# Substitutions in a nanobody designed against ribosomal protein bS6

The starting design is a nanobody (VHH) modelled against one face of the small ribosomal subunit protein bS6 from Verrucomicrobiota, on a site made of β-strands and adjoining loops. All structures and binding changes described here are computed predictions, not measurements.

Target sequence: MKRKYEGLIVLDTRGKEDTVDTIVSKIGRDMELEGARLEQIDHLGKRKFPYGSKKLTEGYFVNYIIEADTASLKMVEAKLRLSNEVHQQNFFRLEA

Starting nanobody: EVQLVESGGGLVQAGGSLRLSCVASGIDVDGALLAWYRQPPGNERDWVATIIERFTDYADSVKGRFTVSRDNAKNTLYLQMNSLEPEDTATYYCWDEENDIWGQGTLVTVSS

Structure prediction before any mutation:
Amino acid sequence: MKRKYEGLIVLDTRGKEDTVDTIVSKIGRDMELEGARLEQIDHLGKRKFPYGSKKLTEGYFVNYIIEADTASLKMVEAKLRLSNEVHQQNFFRLEA
Amino acid sequence: EVQLVESGGGLVQAGGSLRLSCVASGIDVDGALLAWYRQPPGNERDWVATIIERFTDYADSVKGRFTVSRDNAKNTLYLQMNSLEPEDTATYYCWDEENDIWGQGTLVTVSS
């Protein structure tokens, strides 16, 4: 049974050759390849935040709205875990 | 003018609880990256918790004891602090990342 999810993805784009837009699109395609239906992408932009590291840390925040069943969501999460560009992923089920 | 105003601090015994509030004006807390920091007496300001959208994150020292949340209708950020320890004694500040604005702070004192 498919559900809607909000995926807040934090990208580490430092030193990457691809543009942010290219990385965001690639991640969206990866989600679709794993069986999610991509409904919306919202760029939240670069944000500074403390991670408890002594370095100042920022990342690029992107919010993906997807529809997926449980198996597909697990495959999406596994795919993103292998990505060099994805620093953090957080998926939340949306309710009507 | 963006403004953040903290309240809810006070004196509490170890093991107790407090809820801090941060009322925002000039920004919407909905969609904002907001954080709580604290400054213990004689020390630097330390990060406590962050919230953006549904995502929350916490310093290791407060995980499981503190909860950050927001009420968009009241344009207010909260920090629920449970199982307080004397080491939690500090002035607590809220911070808005986009505008780099801090509140004036609210003092929390935890007695043993």
């Amino acid at each position: 049974m498919k559900r809607k999810y909000e995926g807040l993805i934090v990208l580490d784009t430092r030193g990457k050759e691809d543009t942010v837009d290219t990385i965001v699109s690639k991640i969206g395609r990866d989600m679709e390849l794993e069986g999610a239906r991509l409904e919306q992408i919202d760029h939240l932009g670069k944000r500074k935040f403390p991670y408890g590291s002594k370095k100042l840390t920022e990342g690029y925040f992107v919010n993906y709205i997807i529809e997926a069943d449980t198996a597909s969501l697990k495959m999406v999460e596994a795919k993103l875990r292998l990505s060099n560009e994805v620093h953090q992923q957080n998926f939340f089920r949306l309710e009507a | 003018e963006v403004q953040l105003v903290e309240s809810g601090g006070g004196l509490v015994q170890a093991g107790g609880s407090l809820r801090l509030s941060c009322v925002a004006s000039g920004i919407d807390v909905d969609g904002a990256l907001l954080a709580w920091y604290r400054q213990p007496p004689g020390n630097e300001r330390d990060w406590v918790a962050t919230i953006i959208e549904r995502f929350t994150d916490y310093a290791d020292s407060v995980k499981g004891r503190f909860t950050v949340s927001r009420d968009n209708a009241k344009n207010t950020l909260y920090l629920q602090m449970n199982s307080l320890e004397p080491e939690d004694t500090a002035t607590y500040y809220c911070w808005d990342e986009e505008n780099d604005i801090w509140g004036q702070g609210t003092l929390v004192t935890v007695s043993s």

Numbering runs sequentially along each chain and follows no antibody scheme.

The binder's CDR2 lies across the strands. Its Ile52 packs against target Leu44 and Phe61, Glu53 sits by target Leu44 and Glu6, Arg54 pairs with that glutamate and touches target Phe92, and Phe55 covers target Leu8, Gln88 and Asn90. Nearby, binder Leu33 and Glu97 meet target Arg47, Glu97 also reaches target Lys48, and framework Trp47 rests on target Pro50.

Each round makes one substitution in the best design so far, called the incumbent.

## Round 1: L33G

Binder Leu33, in CDR1, packs against target Arg47. With L33G, the predicted association deteriorates, and the starting design stays. The variant has no dependable modelled pose. Glycine probably leaves a gap where leucine supported the arginine's hydrocarbon stem.

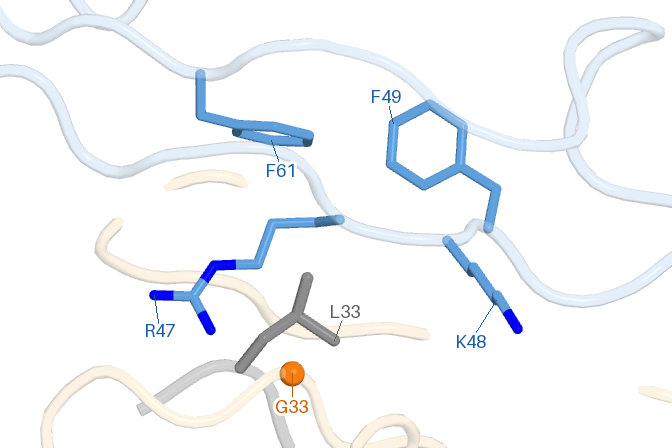
L33G beside target Arg47, Lys48, Phe49 and Phe61, with the old side chain gray, the new residue orange and target residues blue. These views use one predicted model apiece and draw its polar contacts as dashes; a bond that most other predictions lack is treated as absent in the text.

## Round 2: E53L

Binder Glu53, in CDR2, touches target Leu44 and lies near the like charge of target Glu6. The E53L variant's predicted grip is tighter, making it the incumbent. Leucine packs against target Glu6 and Asn63, and binder Trp95 gains contact with target Pro50. The likely benefit is removing repulsion between two acids while keeping a side chain that fills the space.

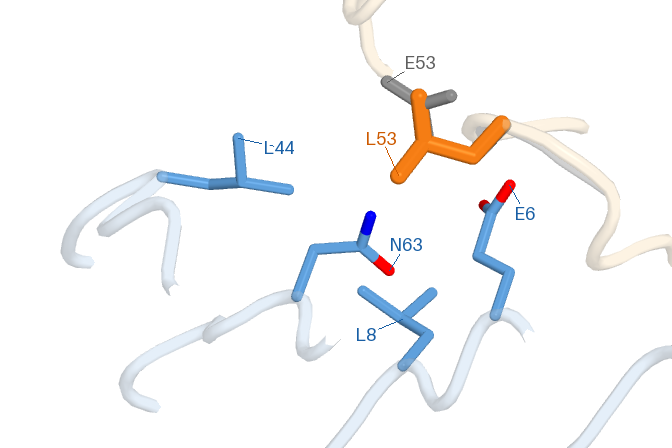
E53L with target Glu6, Leu8, Leu44 and Asn63.

## Round 3: F55I

In the incumbent, CDR2's Phe55 lies against target Asn90 and Phe92. F55I falls far behind in predicted binding and is dropped. No reliable pose emerges. Isoleucine is shorter and branches next to the backbone, so it may fail to reach across the strands, however hydrophobic it is.

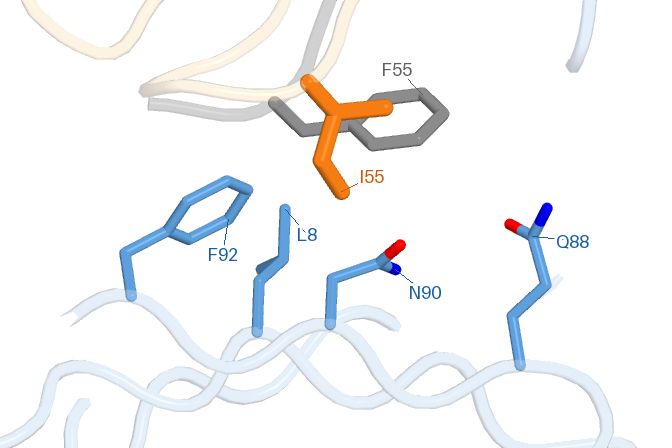
F55I with target Leu8, Gln88, Asn90 and Phe92.

## Round 4: L33E

Binder Leu33 now touches target Arg47, Pro50 and Phe61. With L33E, predicted binding goes down sharply, so leucine stays. The complex is too uncertain to assign contacts. An acid near arginine might look attractive, but enclosing a charge beside proline and phenylalanine probably costs more than pairing could repay.

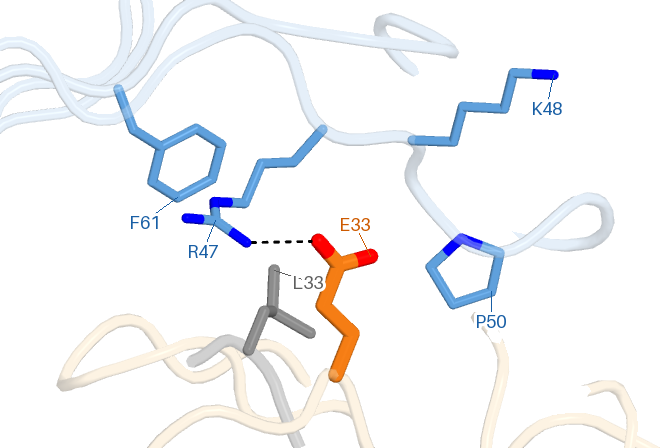
L33E with target Arg47, Lys48, Pro50 and Phe61.

## Round 5: L53F

Next is L53F, at the binder leucine that contacts target Glu6 and Asn63. It is predicted to hurt binding and is not kept. The ring packs against target Leu8 and Leu44 instead. Three contacts disappear elsewhere: binder Arg54 with target Leu94, binder Phe55 with target Phe92, and binder Trp95 with target Pro50. The added bulk may disturb how the binder is seated.

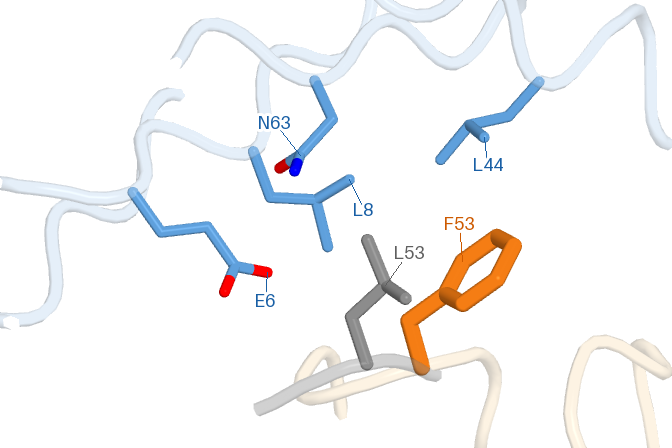
L53F with target Glu6, Leu8, Leu44 and Asn63.

## Round 6: E97D

Binder Glu97, in CDR3, packs against target Arg47, forms a salt bridge with it, and hydrogen-bonds to the backbone of target Lys48. Computationally, E97D binds less well than the incumbent, which stays. Aspartate keeps the packing and hydrogen bond but loses the salt bridge. Binder Trp95 picks up target Lys48, while binder Arg54 leaves target Leu94. One methylene shorter, the acid apparently cannot satisfy both polar partners.

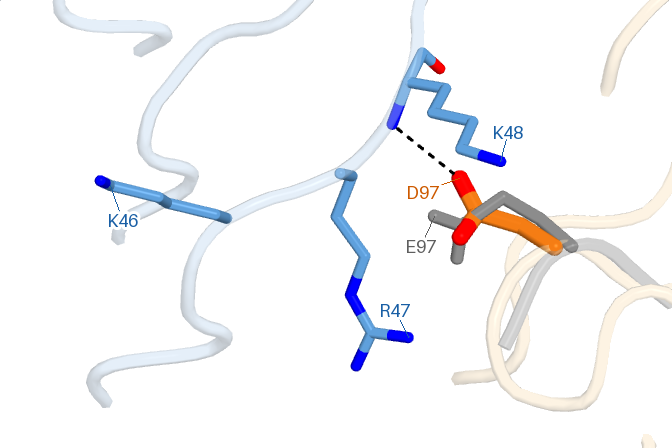
E97D with target Lys46, Arg47 and Lys48.

## Round 7: V29I

Binder Val29, in CDR1, has no consistent contact with the target. With V29I, the predicted association holds about level, and valine is retained. Isoleucine makes no lasting contact either, although binder Leu53 trades target Glu6 for Leu44. A conservative change away from the interface plausibly has little to offer or disrupt.

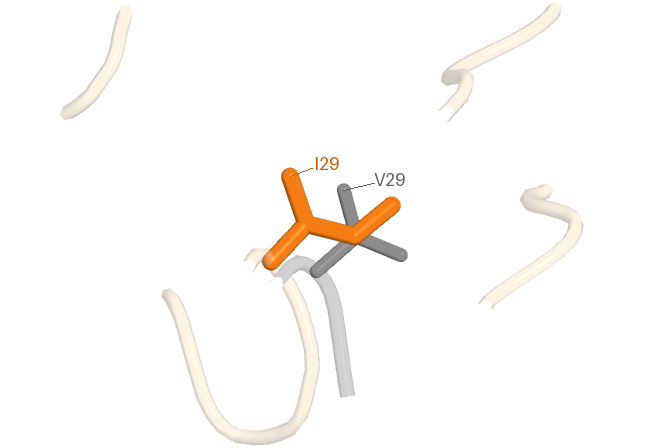
V29I, with no target residue close enough to be drawn.

## Round 8: E97G

This substitution removes the binder side chain that engages target Arg47 and the Lys48 backbone. The E97G variant's predicted grip is far looser, and it is discarded. Its placement on the target is uncertain. Glycine can supply neither the salt bridge nor the side-chain hydrogen bond, which may explain a steeper loss than with aspartate.

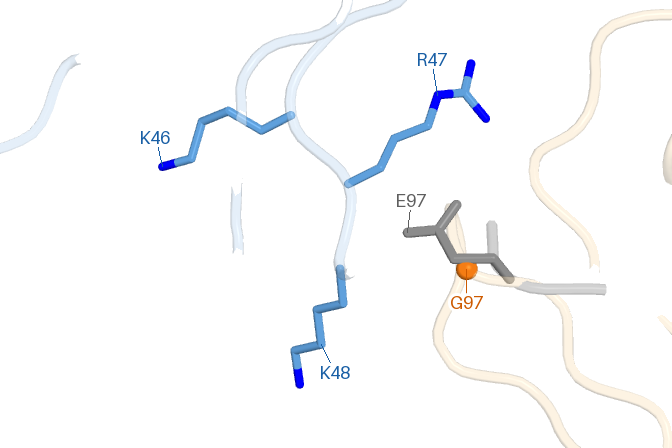
E97G with target Lys46, Arg47 and Lys48.

## Round 9: L33R

Arginine replaces binder Leu33 among target Arg47, Pro50 and Phe61. L33R greatly underperforms the incumbent in predicted binding and is set aside. There is no trustworthy pose, but a long cation would likely crowd this spot and repel target Arg47. Both charges have now fared poorly here, suggesting a need for nonpolar packing.

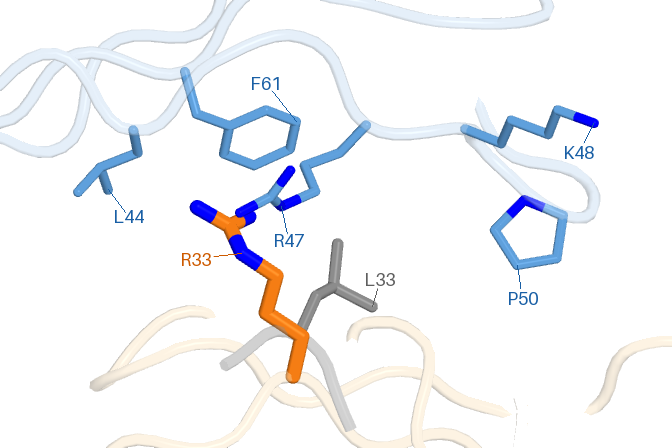
L33R with target Leu44, Arg47, Lys48, Pro50 and Phe61.

## Round 10: I52D

Binder Ile52, in CDR2, rests against target Phe61. With I52D, predicted binding drops steeply, so isoleucine remains. The variant finds no convincing pose. Aspartate probably gives up hydrophobic contact and brings a strongly hydrated charge against an aromatic surface.

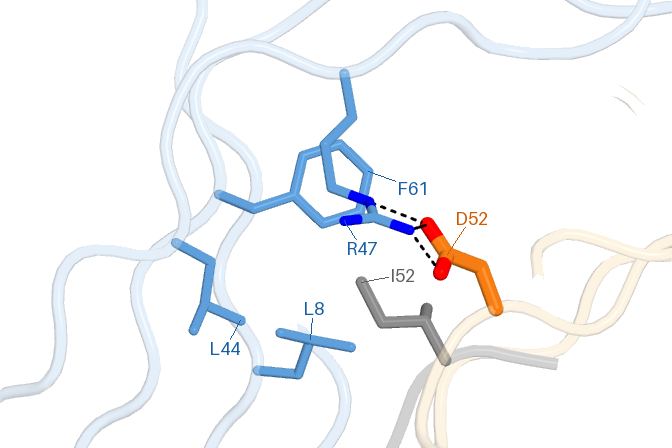
I52D with target Leu8, Leu44, Arg47 and Phe61.

## Round 11: A35F

Consider A35F, where a small CDR1 alanine touches target Pro50. It is predicted to hurt binding badly and is not carried forward. No clear binding arrangement results. If a methyl group already reaches the proline, a phenyl ring probably has no room.

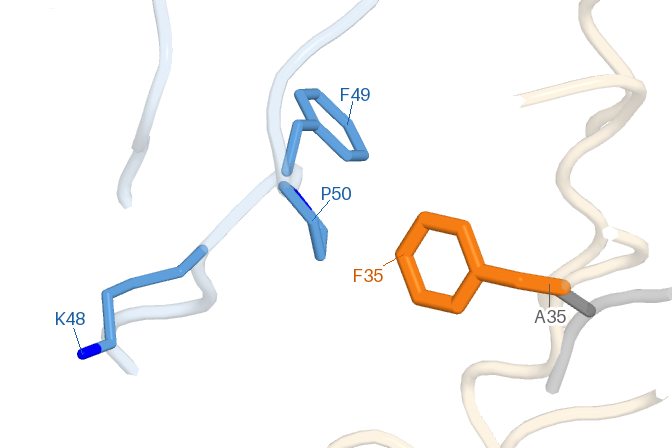
A35F with target Lys48, Phe49 and Pro50.

## Round 12: G31K

Binder Gly31, in CDR1, only grazes target Arg47. Computationally, G31K binds better and becomes the incumbent, alongside E53L. Lysine forms a salt bridge with target Asp42 and packs against target Leu44. Binder Leu53 shifts from target Glu6 to Leu44, and binder Trp95 loses target Pro50. The gain probably comes from reaching a previously unused acid.

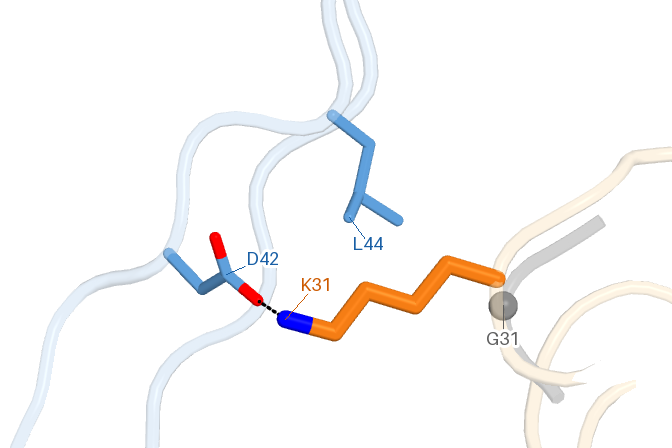
G31K with target Asp42 and Leu44.

## Round 13: L33V

In the new incumbent, binder Leu33 contacts target Arg47 and Pro50. With L33V, the predicted association deteriorates severely, and leucine stays. The pose is again unreliable. Valine is nonpolar but shorter and differently branched, so this position seems to need leucine's reach and shape as well as its hydrophobicity.

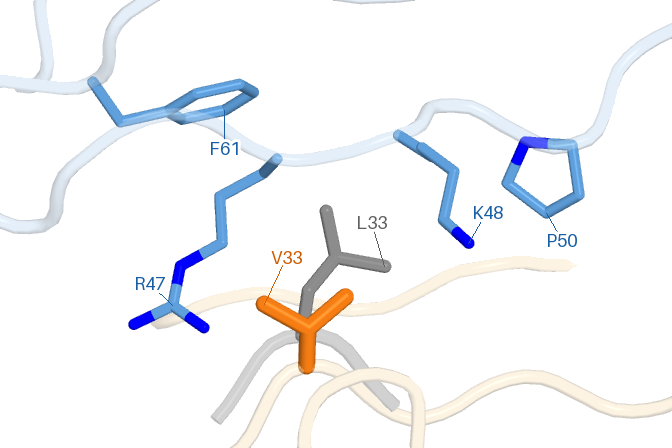
L33V with target Arg47, Lys48, Pro50 and Phe61.

## Round 14: F55R

Binder Phe55 currently packs against target Leu8 and Asn90. The F55R variant's predicted grip is tighter, and it takes over as incumbent. Arginine packs against target Leu8 and Phe92 and hydrogen-bonds to target Gln88. Its long stem and flat tip probably cover the surface much as the ring did, with a polar interaction added. Together with F55I, this suggests reach matters more here than hydrophobicity.

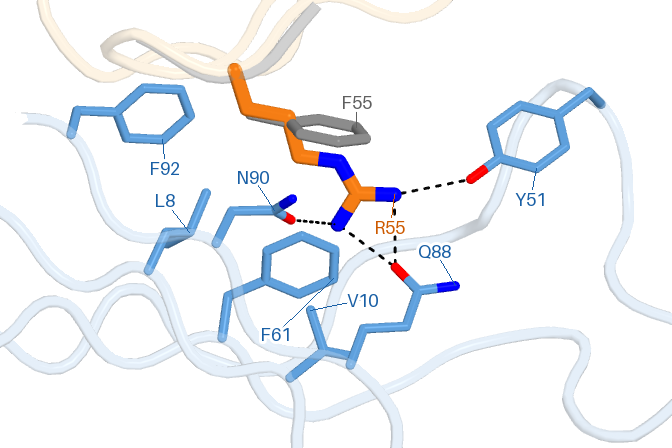
F55R with target Leu8, Val10, Tyr51, Phe61, Gln88, Asn90 and Phe92.

## Round 15: K31Q

Binder Lys31 forms a salt bridge with target Asp42. K31Q trails the incumbent by a wide margin in predicted binding, so lysine is kept. Glutamine loses the bridge and merely brushes target Leu44 and Arg47. This supports the inference that lysine helps through its charge and reach, beyond simply replacing glycine.

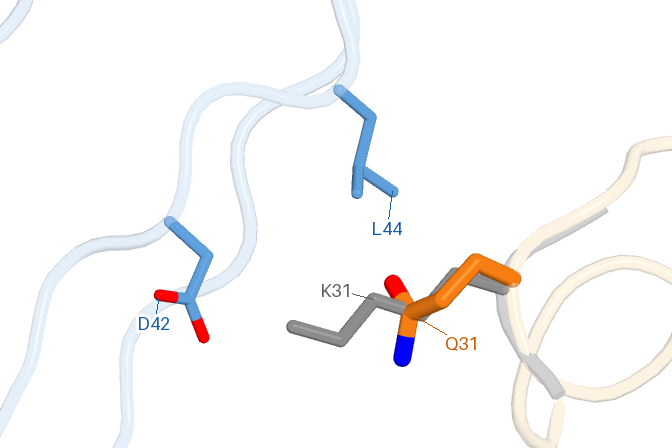
K31Q with target Asp42 and Leu44.

## Round 16: E97Y

Binder Glu97 still engages target Arg47 and the Lys48 backbone. With E97Y, predicted binding goes far down, and glutamate remains. The variant cannot be placed with confidence. Tyrosine can hydrogen-bond, but it lacks the negative charge and is probably too bulky to reproduce glutamate's geometry.

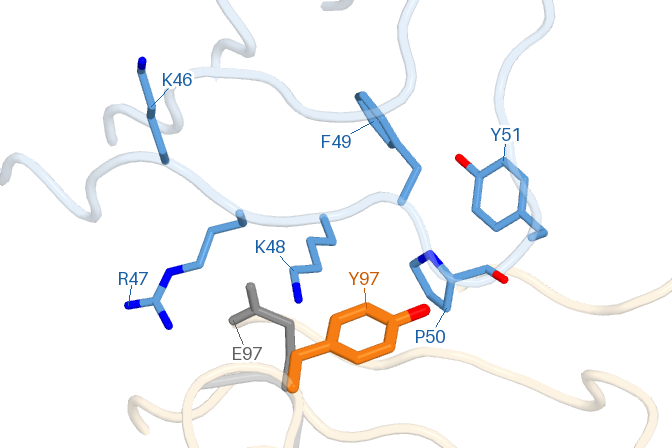
E97Y laid onto the earlier design's pose, with target Lys46, Arg47, Lys48, Phe49, Pro50 and Tyr51.

## Round 17: L53F

L53F returns, now in a binder carrying Lys31 and Arg55, where Leu53 touches target Glu6, Leu44 and Asn63. It is predicted to hurt binding greatly and is dropped. Phenylalanine keeps all three partners, while binder Trp47 gains target Gly52, and binder Thr50 and Ile52 gain target Phe49. These contacts do not explain the loss, though in both backgrounds the predictions prefer leucine.

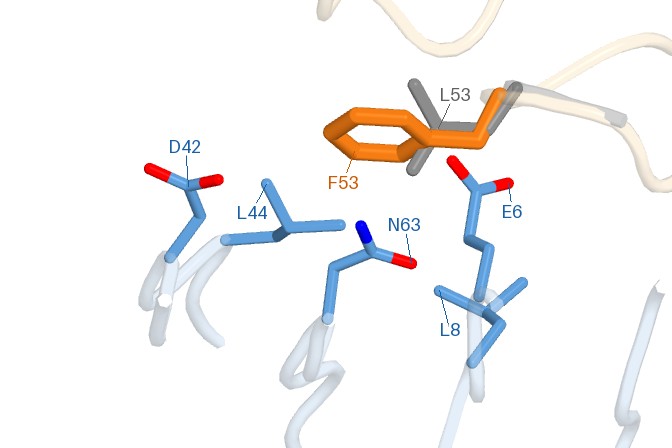
L53F with target Glu6, Leu8, Asp42, Leu44 and Asn63.

## The final design: G31K+E53L+F55R

The best design overall carries G31K+E53L+F55R. It is predicted to bind far better than the starting nanobody, with a confidently modelled interface.

Final nanobody: EVQLVESGGGLVQAGGSLRLSCVASGIDVDKALLAWYRQPPGNERDWVATIILRRTDYADSVKGRFTVSRDNAKNTLYLQMNSLEPEDTATYYCWDEENDIWGQGTLVTVSS

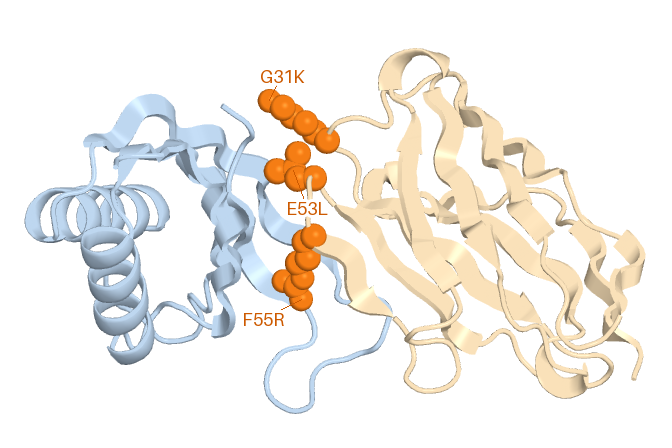
The whole final complex, with the target pale blue, the binder pale orange and side chains that differ from the start as orange spheres.

## What this target wants from a binder

Around target Arg47, the predictions favor leucine at binder position 33 and glutamate at 97, which has the length to pair with the arginine while bonding to the Lys48 backbone. Binder Glu98 adds another salt bridge to that arginine. Target Pro50 is surrounded by binder Leu33, Trp47, Thr50 and Trp95, with binder Tyr37 hydrogen-bonded to its backbone. Of these residues, only Leu33 and Glu97 were varied.

Across the strands, the predictions favor a nonpolar residue at binder position 52, against target Leu44 and Phe61, and leucine at 53, beside target Glu6. They favor lysine at binder position 31 to reach target Asp42, and arginine at 55 to span target Leu8 and Phe92 while bonding to Gln88. Binder Arg54, never varied, pairs with target Glu6 and packs against target Phe92 and Leu94.

On the binder, the predictions argue against charged or smaller residues at 33, an acid at 52 or 53, phenylalanine at 35 or 53, and a short, branched side chain at 55. They also disfavor giving up the salt bridges at 31 and 97.